Edits to a nanobody covering a strand edge of a bacterial fimbrial protein

The surface covered by the binder belongs to a fimbrial protein from Pantoea, and the sequence used may be one domain of it. The surface combines an exposed strand, whose backbone can pair with the binder, a hydrophobic patch beside it, a neighboring loop, and the flexible-looking start of the chain. The binder is a nanobody, a single antibody domain with three variable loops (CDR1 to CDR3) on a framework.

Target sequence: MELARPEEPGGVLTFIPDKTDGTQGEIAGQGNNVVPYRIDGAEWKDSRWVAKNTAPMMLILNPGQQKLKPGTYSGTLNVKLDIP
Starting nanobody sequence: QVQLVESGGGLVQAGASLRLSCAASGSYSSNGDSINGWYRQAPGKQRELVAAIGNIDDYTNYADSVKGRFTISRDRAKNMVYLQMNSLKPEDTAVYYCNFLDFSGGILTFSWGQGTQVTVSS

Predicted starting complex, target first:
């Protein structure tokens, strides 16, 4: 999955998940189910992803072996851009 | 809320082609960064990304195992997403799931369909 990339080189993007198990972001499912996800192209540290704003990145869902019901799932992912 | 219905799966011989379709209906969120994708899951395996296509610049991403054989595309007027699968191999056998992901205003939303079975015999 593609994330928006800012036009300004030299910036740093930080993606801060609202929910995490300490290794990946999590989107709440129905009941107690969660859907983990990661951002390929970004470095995970301190419960967040960090990348250069020009880096190609892809958000990848990692449901594992779970059977997920069809339907819509949502969560919060905060994004900050720091330009030196 | 977006509803997704996959179709086009079936049983084919190795080397054959199939085209999967995903019909999207319902209301979408506003004009965020969005991606359509196909994932697949074989029995006892993890669900894995196969292909994705972005909304803004039609950027595509493919799993290494399908590059050169599969092509994702869409028809925005019909709200359809397609996966053209050529040169199919037995290891492509799986349930294929259409996915819609939207990221707007800090809200990450995704939807899955019920899947369509693809079986490739040797």

Both chains are numbered sequentially from their first residue. Structures and outcomes alike were computed with a structure prediction model, not measured, and may not reflect real binding.

In the starting pose, CDR3 of the binder ran along target residues Tyr73 to Leu77, with Gly106, Leu108 and Phe110 pairing through their backbones. The side chains of Leu108 and Phe110 lay on the target's hydrophobic patch, which includes Ile27, Tyr37, Leu59 and Leu61. Binder framework residues, among them Arg47 and Trp112, covered the target loop from Pro63 to Gly71, while CDR1 and CDR2 met the first five target residues and Met58. Each candidate below was compared with the reference, the best design so far, and replaced it only if predicted to bind better.

1. The first candidate carried glycine 106 to isoleucine, in CDR3. Bottom line on this edit: poorer binding was predicted. Gly106 had paired with target Leu77 through its backbone. Ile106 kept that pairing and laid its new side chain on Thr76, while binder Ile56 and Asp57 gained backbone hydrogen bonds to Glu2. The contacts do not explain the loss, though the added bulk may have been unwelcome so close to the strand.

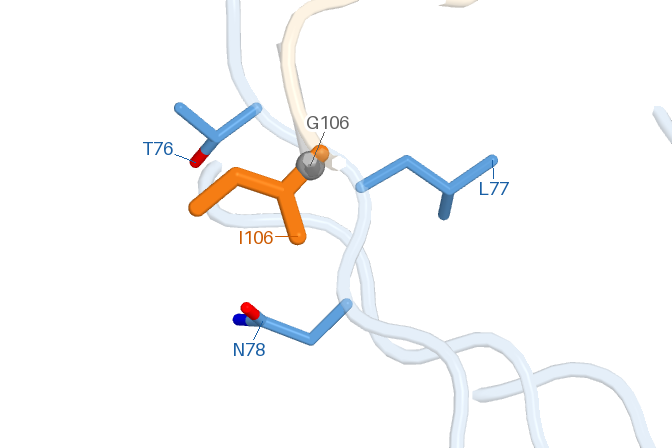
Glycine 106 to isoleucine, with the old side chain in gray, the new one in orange and target residues Thr76, Leu77 and Asn78 in blue. These views use one predicted model apiece and draw its polar contacts as dashes; some don't hold up in repeat predictions, and the text doesn't count them.

2. The next candidate joined asparagine 61 to leucine, in CDR2, with phenylalanine 110 to proline, in CDR3. The grip of this variant on the target was predicted to loosen greatly. In the reference, Asn61 packed against Met58, and Phe110 covered Ile27, Val35, Leu61 and Tyr73 while pairing with the backbone of Tyr73. The variant's pose was too uncertain for its contacts to be read. Proline is generally ill suited to strand pairing, a likely factor, but the two edits were not separated.

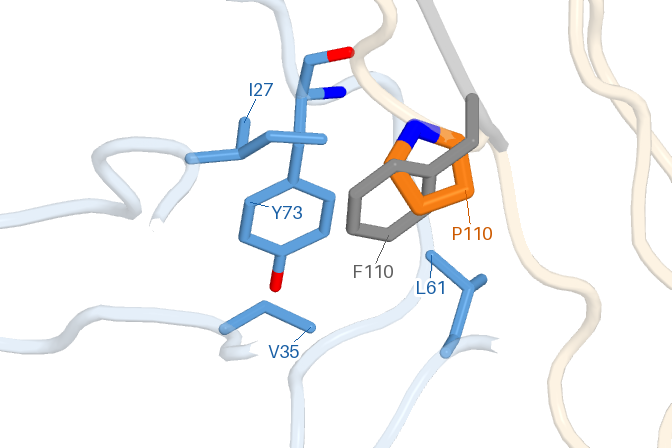
Phenylalanine 110 to proline, laid onto the earlier design's pose, near target residues Ile27, Val35, Leu61 and Tyr73.

3. Here aspartate 33 to histidine, in CDR1, accompanied glycine 106 to tryptophan. The effect on target engagement was a predicted reduction relative to the reference. Asp33 had sat near the like charge of Glu2, packed on Leu3 and Ala4, and hydrogen-bonded to the backbone of Ala4. His33 bonded to the backbone of Glu2 instead, and that packing was gone. Trp106 kept the backbone pairing with Leu77 but added no side-chain contact, and the salt bridge between binder Asp57 and target Arg5 disappeared. These losses fit the weaker result without dividing the blame.

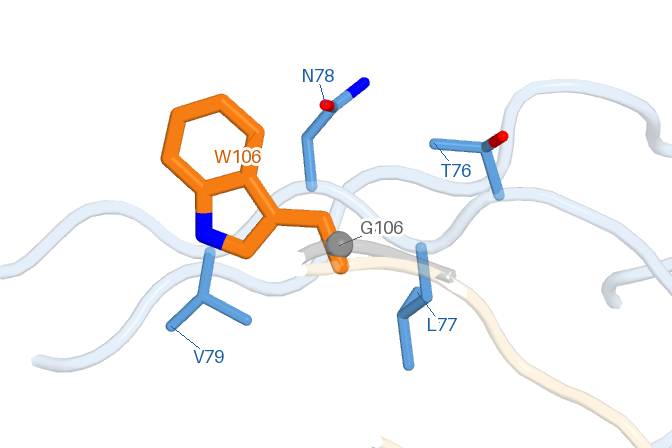
Glycine 106 to tryptophan beside target residues Thr76, Leu77, Asn78 and Val79.

4. Alanine 52 to isoleucine, in CDR2, was paired with phenylalanine 110 to tyrosine. This variant was predicted to underperform the reference. Position 52 only grazed Met58 before and after, and Tyr110 preserved every contact of Phe110. The changes lay elsewhere: Ile56 gained packing on Ala4, but Tyr39 lost its packing on Leu61, Leu49 its packing on Ile60, and Gly44 its backbone hydrogen bond to Gln65. The tyrosine hydroxyl may also have been poorly placed among hydrophobic neighbors, although the pair leaves this unresolved.

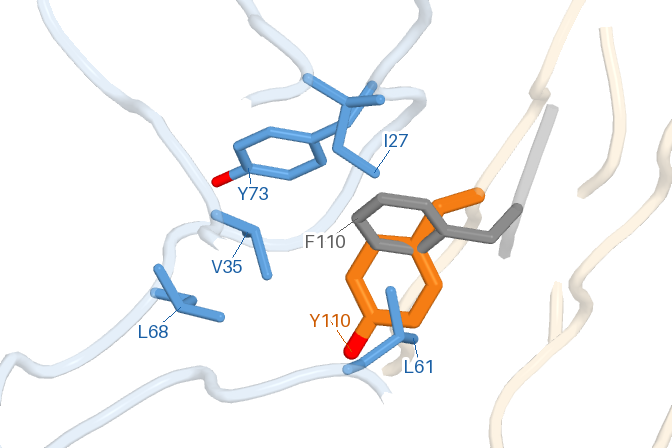
Phenylalanine 110 to tyrosine with target residues Ile27, Val35, Leu61, Leu68 and Tyr73.

5. Isoleucine 107 to valine, in CDR3, was tried alone. The variant was expected to bind the target about as well as the reference, which therefore stood. Ile107 made only slight contact with Gly75 and Thr76, and Val107 kept just a light touch on Gly75. The salt bridge from Asp57 to Arg5 was also lost, with no clear predicted cost. Exchanging one small hydrophobic side chain for another at such a marginal contact would plausibly matter little.

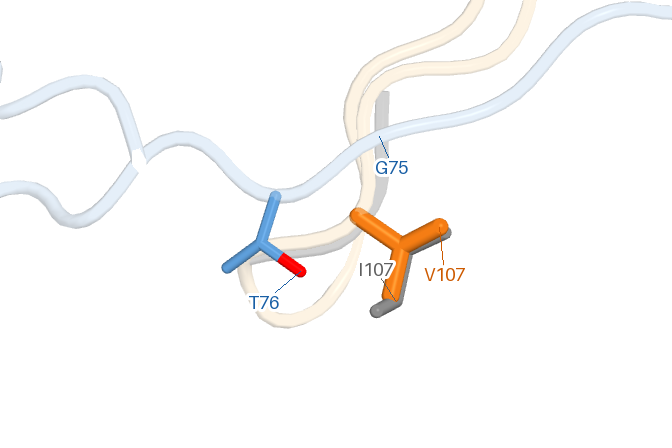
Isoleucine 107 to valine near target residues Gly75 and Thr76.

6. Two CDR3 edits came together: phenylalanine 103 to leucine and phenylalanine 110 to valine. With the reference as the standard, predicted affinity increased, and this candidate became the new reference. Phe103 had packed on Leu77 and Val79; Leu103 packed on Met1 and Leu77. Val110 kept Ile27, Leu61 and the backbone pairing with Tyr73, but gave up side-chain packing on Val35 and Tyr73. Arg47 gained packing on Leu68, and Leu108 on Leu77. Smaller hydrophobic side chains may have allowed a closer fit, though neither edit can claim the gain.

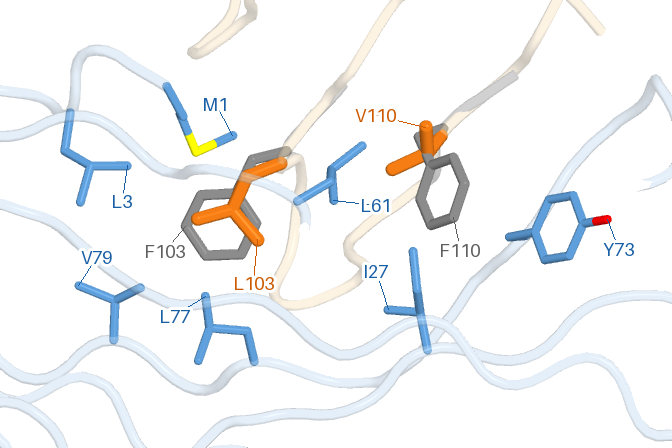
Phenylalanine 103 to leucine and phenylalanine 110 to valine, with target residues Met1, Leu3, Ile27, Leu61, Tyr73, Leu77 and Val79.

7. On the new reference, isoleucine 35 to methionine, in CDR1, was combined with leucine 108 to glycine, in CDR3. Bottom line on the pair: much poorer binding was predicted. Ile35 had packed on Met1 and Met58. Leu108 had covered Ile27, Tyr37, Leu59 and Leu77 while pairing with the backbone of Gly75. No reliable pose emerged for the variant. Glycine has no side chain with which to cover that patch, a probable contributor, but the methionine edit was not tested separately.

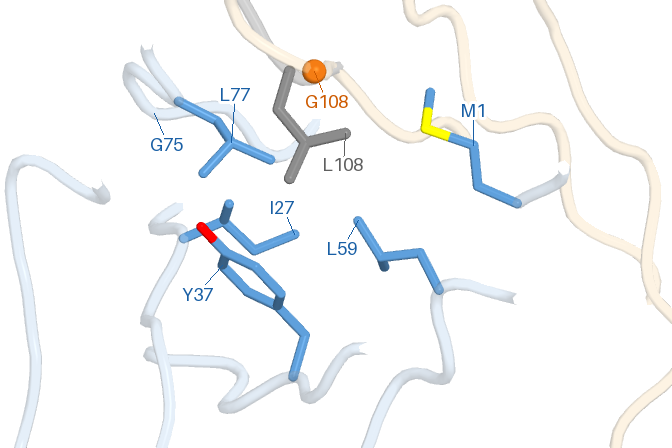
Leucine 108 to glycine, laid onto the earlier design's pose, near target residues Met1, Ile27, Tyr37, Leu59, Gly75 and Leu77.

8. Leucine 103 to asparagine followed as a single edit. The variant's grip on the target was predicted to loosen. Asn103 still packed on Met1 but no longer on Leu77. A new hydrogen bond from binder Gln1 to Thr72 and new packing of Thr109 on Thr72 did not make up the difference. The likely reason is that a polar amide is a poor substitute for leucine against a hydrophobic residue.

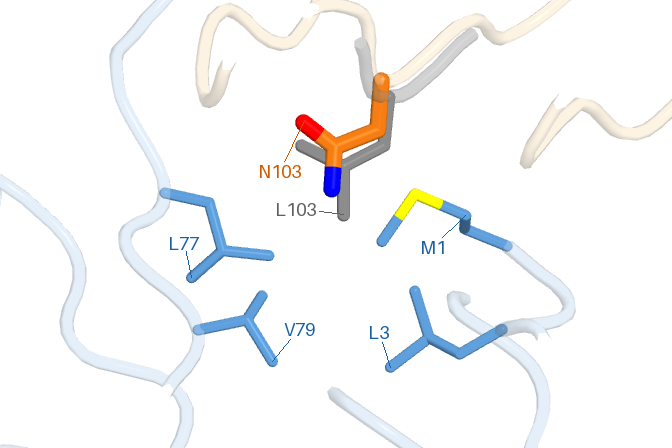
Leucine 103 to asparagine with target residues Met1, Leu3, Leu77 and Val79.

9. The next pair was asparagine 55 to tyrosine, in CDR2, and valine 110 to aspartate, in CDR3. Target engagement was predicted to be greatly reduced relative to the reference. Asn55 had made no lasting contact, whereas Val110 had packed on Ile27 and Leu61 and paired with the backbone of Tyr73. The variant's contacts could not be placed with confidence. A negative charge set among hydrophobic side chains is a plausible cause, though the candidate did not isolate it.

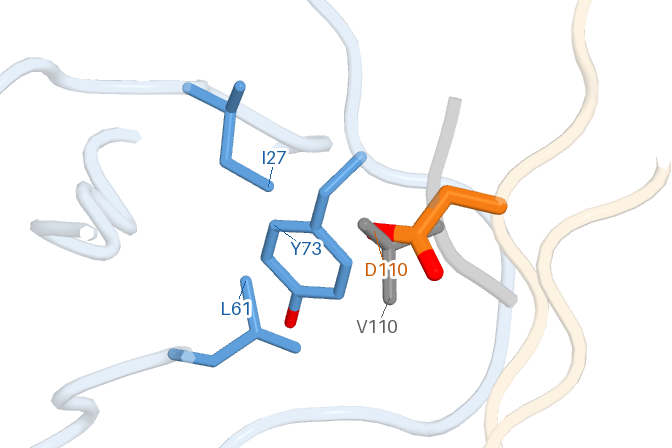
Valine 110 to aspartate, laid onto the earlier design's pose, near target residues Ile27, Leu61 and Tyr73.

10. Isoleucine 56 to proline, in CDR2, was made with asparagine 99 to leucine, in CDR3. The variant was predicted to underperform the reference. Ile56 had packed on Glu2 and Asn99 had lightly touched Leu61; neither replacement held a lasting contact. Packing of Ile35 on Met58, Tyr39 on Leu61 and Leu49 on Ile60 was lost as well. This broad loss of contact fits the outcome, but does not show which edit mattered more.

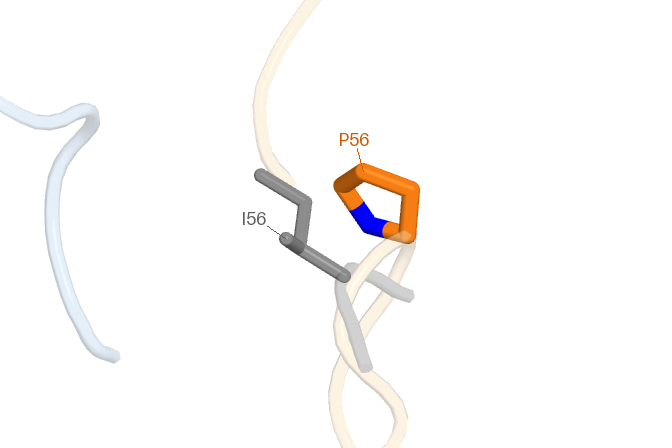
Isoleucine 56 to proline, with the old binder laid onto the new pose and no target residue close enough to be drawn.

11. Aspartate 57 to alanine, in CDR2, was tested alone. The variant was expected to bind the target about as well as the reference. Asp57 had faced the like charge of Glu2; Ala57 formed a backbone hydrogen bond to Glu2, and binder Asp33 gained a salt bridge with Arg5. Removing a nearby negative charge should ease repulsion, yet no clear benefit was predicted, and the contacts do not say why.

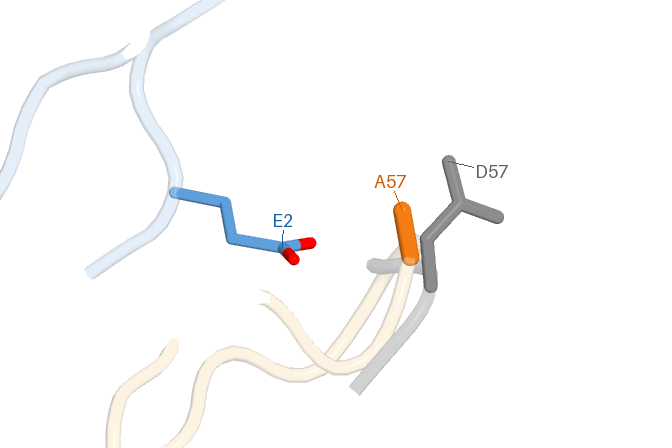
Aspartate 57 to alanine beside target residue Glu2.

12. Two neighboring CDR2 edits were joined, glycine 54 to asparagine and asparagine 55 to tyrosine. Predicted affinity was maintained, with the reference unchanged. Neither original residue had held a steady contact. Asn54 now packed on Glu2, Tyr55 still made no lasting contact, and Gln1 gained a hydrogen bond to Thr72. The additions were evidently too minor to register. That Tyr55 was tolerated here also suggests that it was not the main fault in candidate 9.

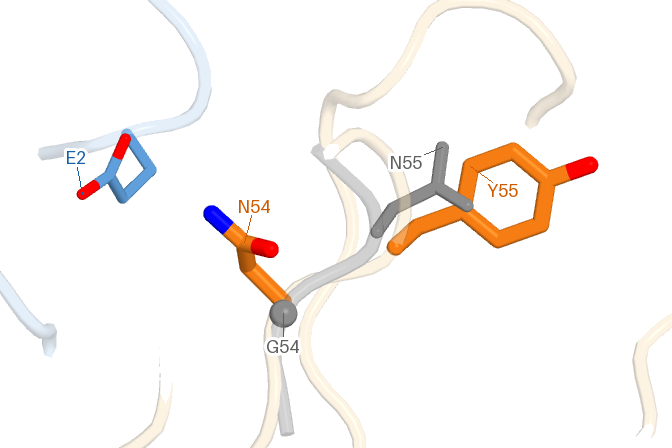
Glycine 54 to asparagine and asparagine 55 to tyrosine, with target residue Glu2.

13. Aspartate 58 to glutamate, in CDR2, was combined with isoleucine 107 to glutamine, in CDR3. Bottom line on the pair: binding was predicted to be essentially unaffected. Asp58 had made no steady contact, and Glu58 only brushed Glu2. Gln107 lightly touched Ser74 and Gly75, where Ile107 had touched Gly75 and Thr76. Leu101 lost its packing on Met1. Both edited positions lay at the margin of the contact, which probably explains their tolerance.

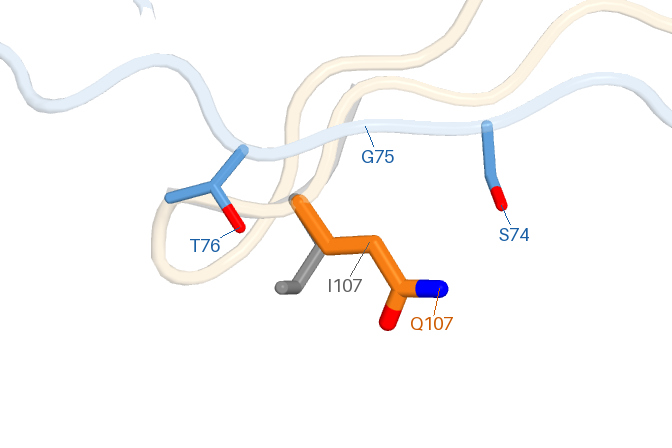
Isoleucine 107 to glutamine near target residues Ser74, Gly75 and Thr76.

14. Aspartate 33 to tyrosine, in CDR1, was joined by glycine 54 to valine, in CDR2. The variant's grip on the target was predicted to tighten, and it became the new reference. Asp33 had packed on Ala4 and hydrogen-bonded to its backbone. Tyr33 packed on Met1, Glu2 and Leu3 and bonded to the backbone of Leu59, while Val54 packed on Met1. Gln1 also gained a hydrogen bond to Thr72. Ile35 lost Met1, and Leu101 lost both Met1 and Leu61. The larger aromatic and hydrophobic surface probably outweighed those losses, with credit shared between the edits.

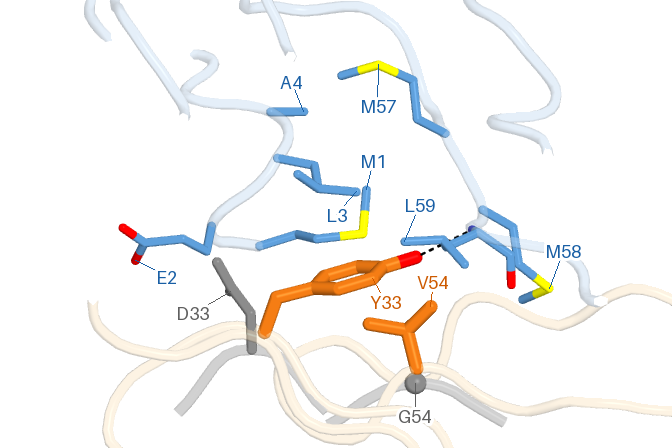
Aspartate 33 to tyrosine and glycine 54 to valine, with target residues Met1, Glu2, Leu3, Ala4, Met57, Met58 and Leu59.

15. Leucine 108 to phenylalanine was then tried alone. Its effect on target engagement was a large predicted reduction relative to the reference. Phe108 kept Ile27, Tyr37, Leu59 and the backbone pairing with Gly75, added side-chain packing on Gly75, and lost Leu77. So small a change in contacts hardly accounts for so large a drop; the bulkier ring may simply have fitted badly.

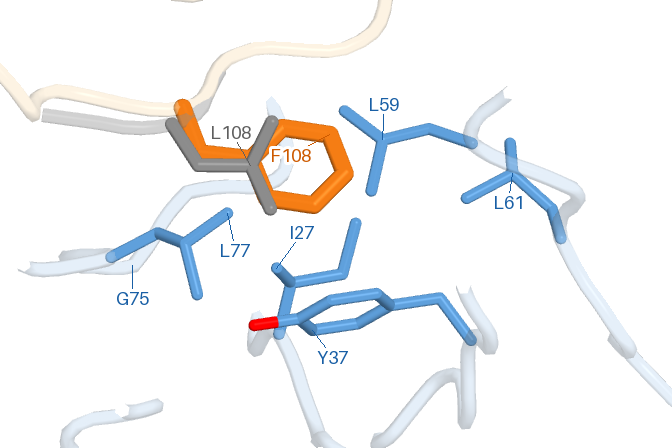
Leucine 108 to phenylalanine with target residues Ile27, Tyr37, Leu59, Leu61, Gly75 and Leu77.

16. Leucine 108 to aspartate tested the same position again. The variant was predicted to underperform the reference by a wide margin. Leu108 had packed on Ile27, Tyr37, Leu59 and Leu77, but no dependable pose was obtained for Asp108. A charged side chain facing this hydrophobic patch is the likely reason, and here no second edit clouds the reading.

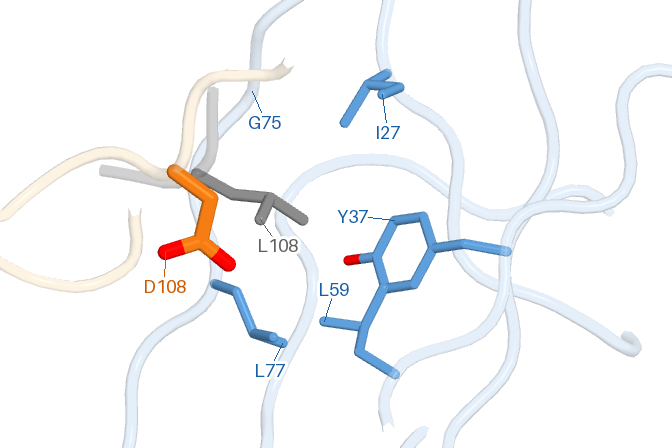
Leucine 108 to aspartate, laid onto the earlier design's pose, near target residues Ile27, Tyr37, Leu59, Gly75 and Leu77.

17. Leucine 101 to valine, in CDR3, was a single edit. The variant was expected to bind the target more tightly than the reference, and it was carried forward. Leu101 had packed on Leu59, whereas Val101 only lightly touched Leu59 and Leu61. Thr109 gained packing on Thr72. The contacts do not explain the improvement, since the edited residue itself touched the target less.

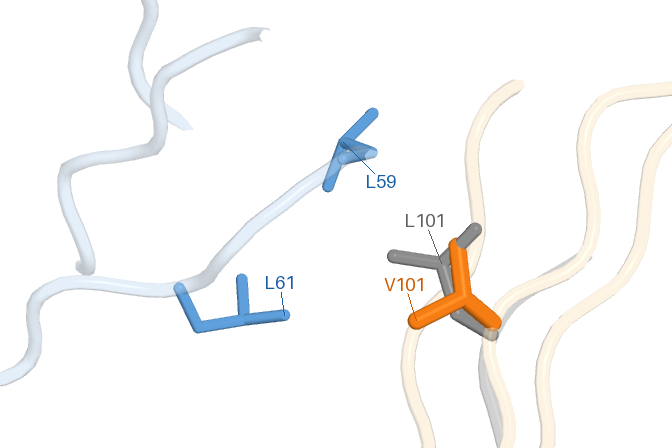
Leucine 101 to valine near target residues Leu59 and Leu61.

18. Valine 110 to isoleucine returned to an earlier position. Predicted affinity was maintained, and the reference stood. Ile110 kept Ile27, Leu61 and the backbone pairing with Tyr73, and added side-chain packing on Tyr73. Tyr33 gained Leu3 and Val54 gained Met58, while Arg47 lost Leu68. Valine and isoleucine are similar in shape and polarity, which fits the near-equal result.

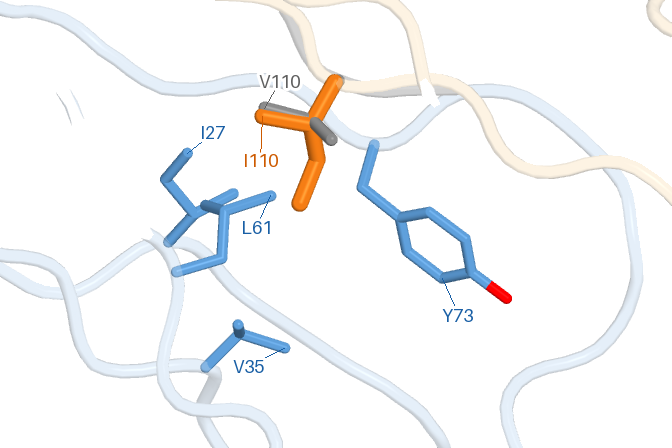
Valine 110 to isoleucine with target residues Ile27, Val35, Leu61 and Tyr73.

The best design overall was therefore candidate 17, which carried Tyr33, Val54, Val101, Leu103 and Val110. It was predicted to bind far better than the starting nanobody, with a confidently modeled interface.

Final nanobody sequence: QVQLVESGGGLVQAGASLRLSCAASGSYSSNGYSINGWYRQAPGKQRELVAAIVNIDDYTNYADSVKGRFTISRDRAKNMVYLQMNSLKPEDTAVYYCNFVDLSGGILTVSWGQGTQVTVSS

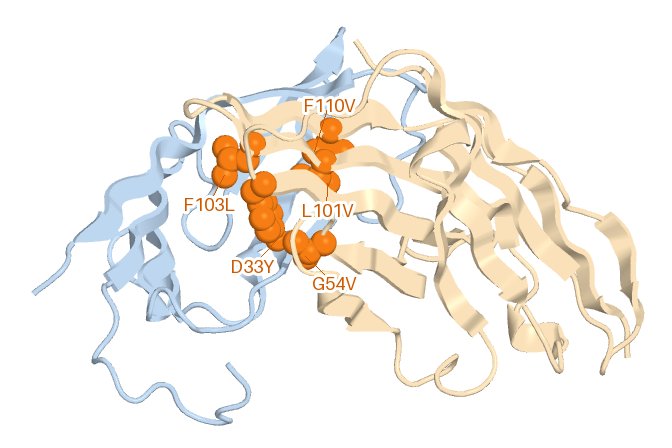
The whole final complex, with the target in pale blue, the binder in pale orange and the side chains that differ from the start as orange spheres.

What this target wants from a binder, according to the predictions, is first a CDR3 that pairs with its strand and places fitted hydrophobic side chains on the patch beside it. Position 108 was the most demanding: leucine was favored, and phenylalanine and aspartate each brought a large predicted loss on their own, as did glycine alongside another edit. At position 110, valine and isoleucine served about equally well. Tyrosine, proline and aspartate appeared only in weaker candidates, always with a second edit, so the case against them is less certain. Position 103 favored leucine over asparagine, and position 106 favored glycine, since isoleucine alone was worse and tryptophan was worse in a pair. Valine was favored over leucine at position 101, for reasons the contacts leave open.

Near the start of the target chain, Tyr33 and Val54 were favored as a pair, the tyrosine offering both an aromatic surface and a hydrogen bond to target backbone. Positions 57 and 107 tolerated change, so effort there promises little. The framework contacts with the target loop from Pro63 to Gly71 persisted in the final model and seem worth keeping, although no edit tested them directly. The predictions advise most clearly against charge or excess bulk at position 108 and against polar replacement of Leu103.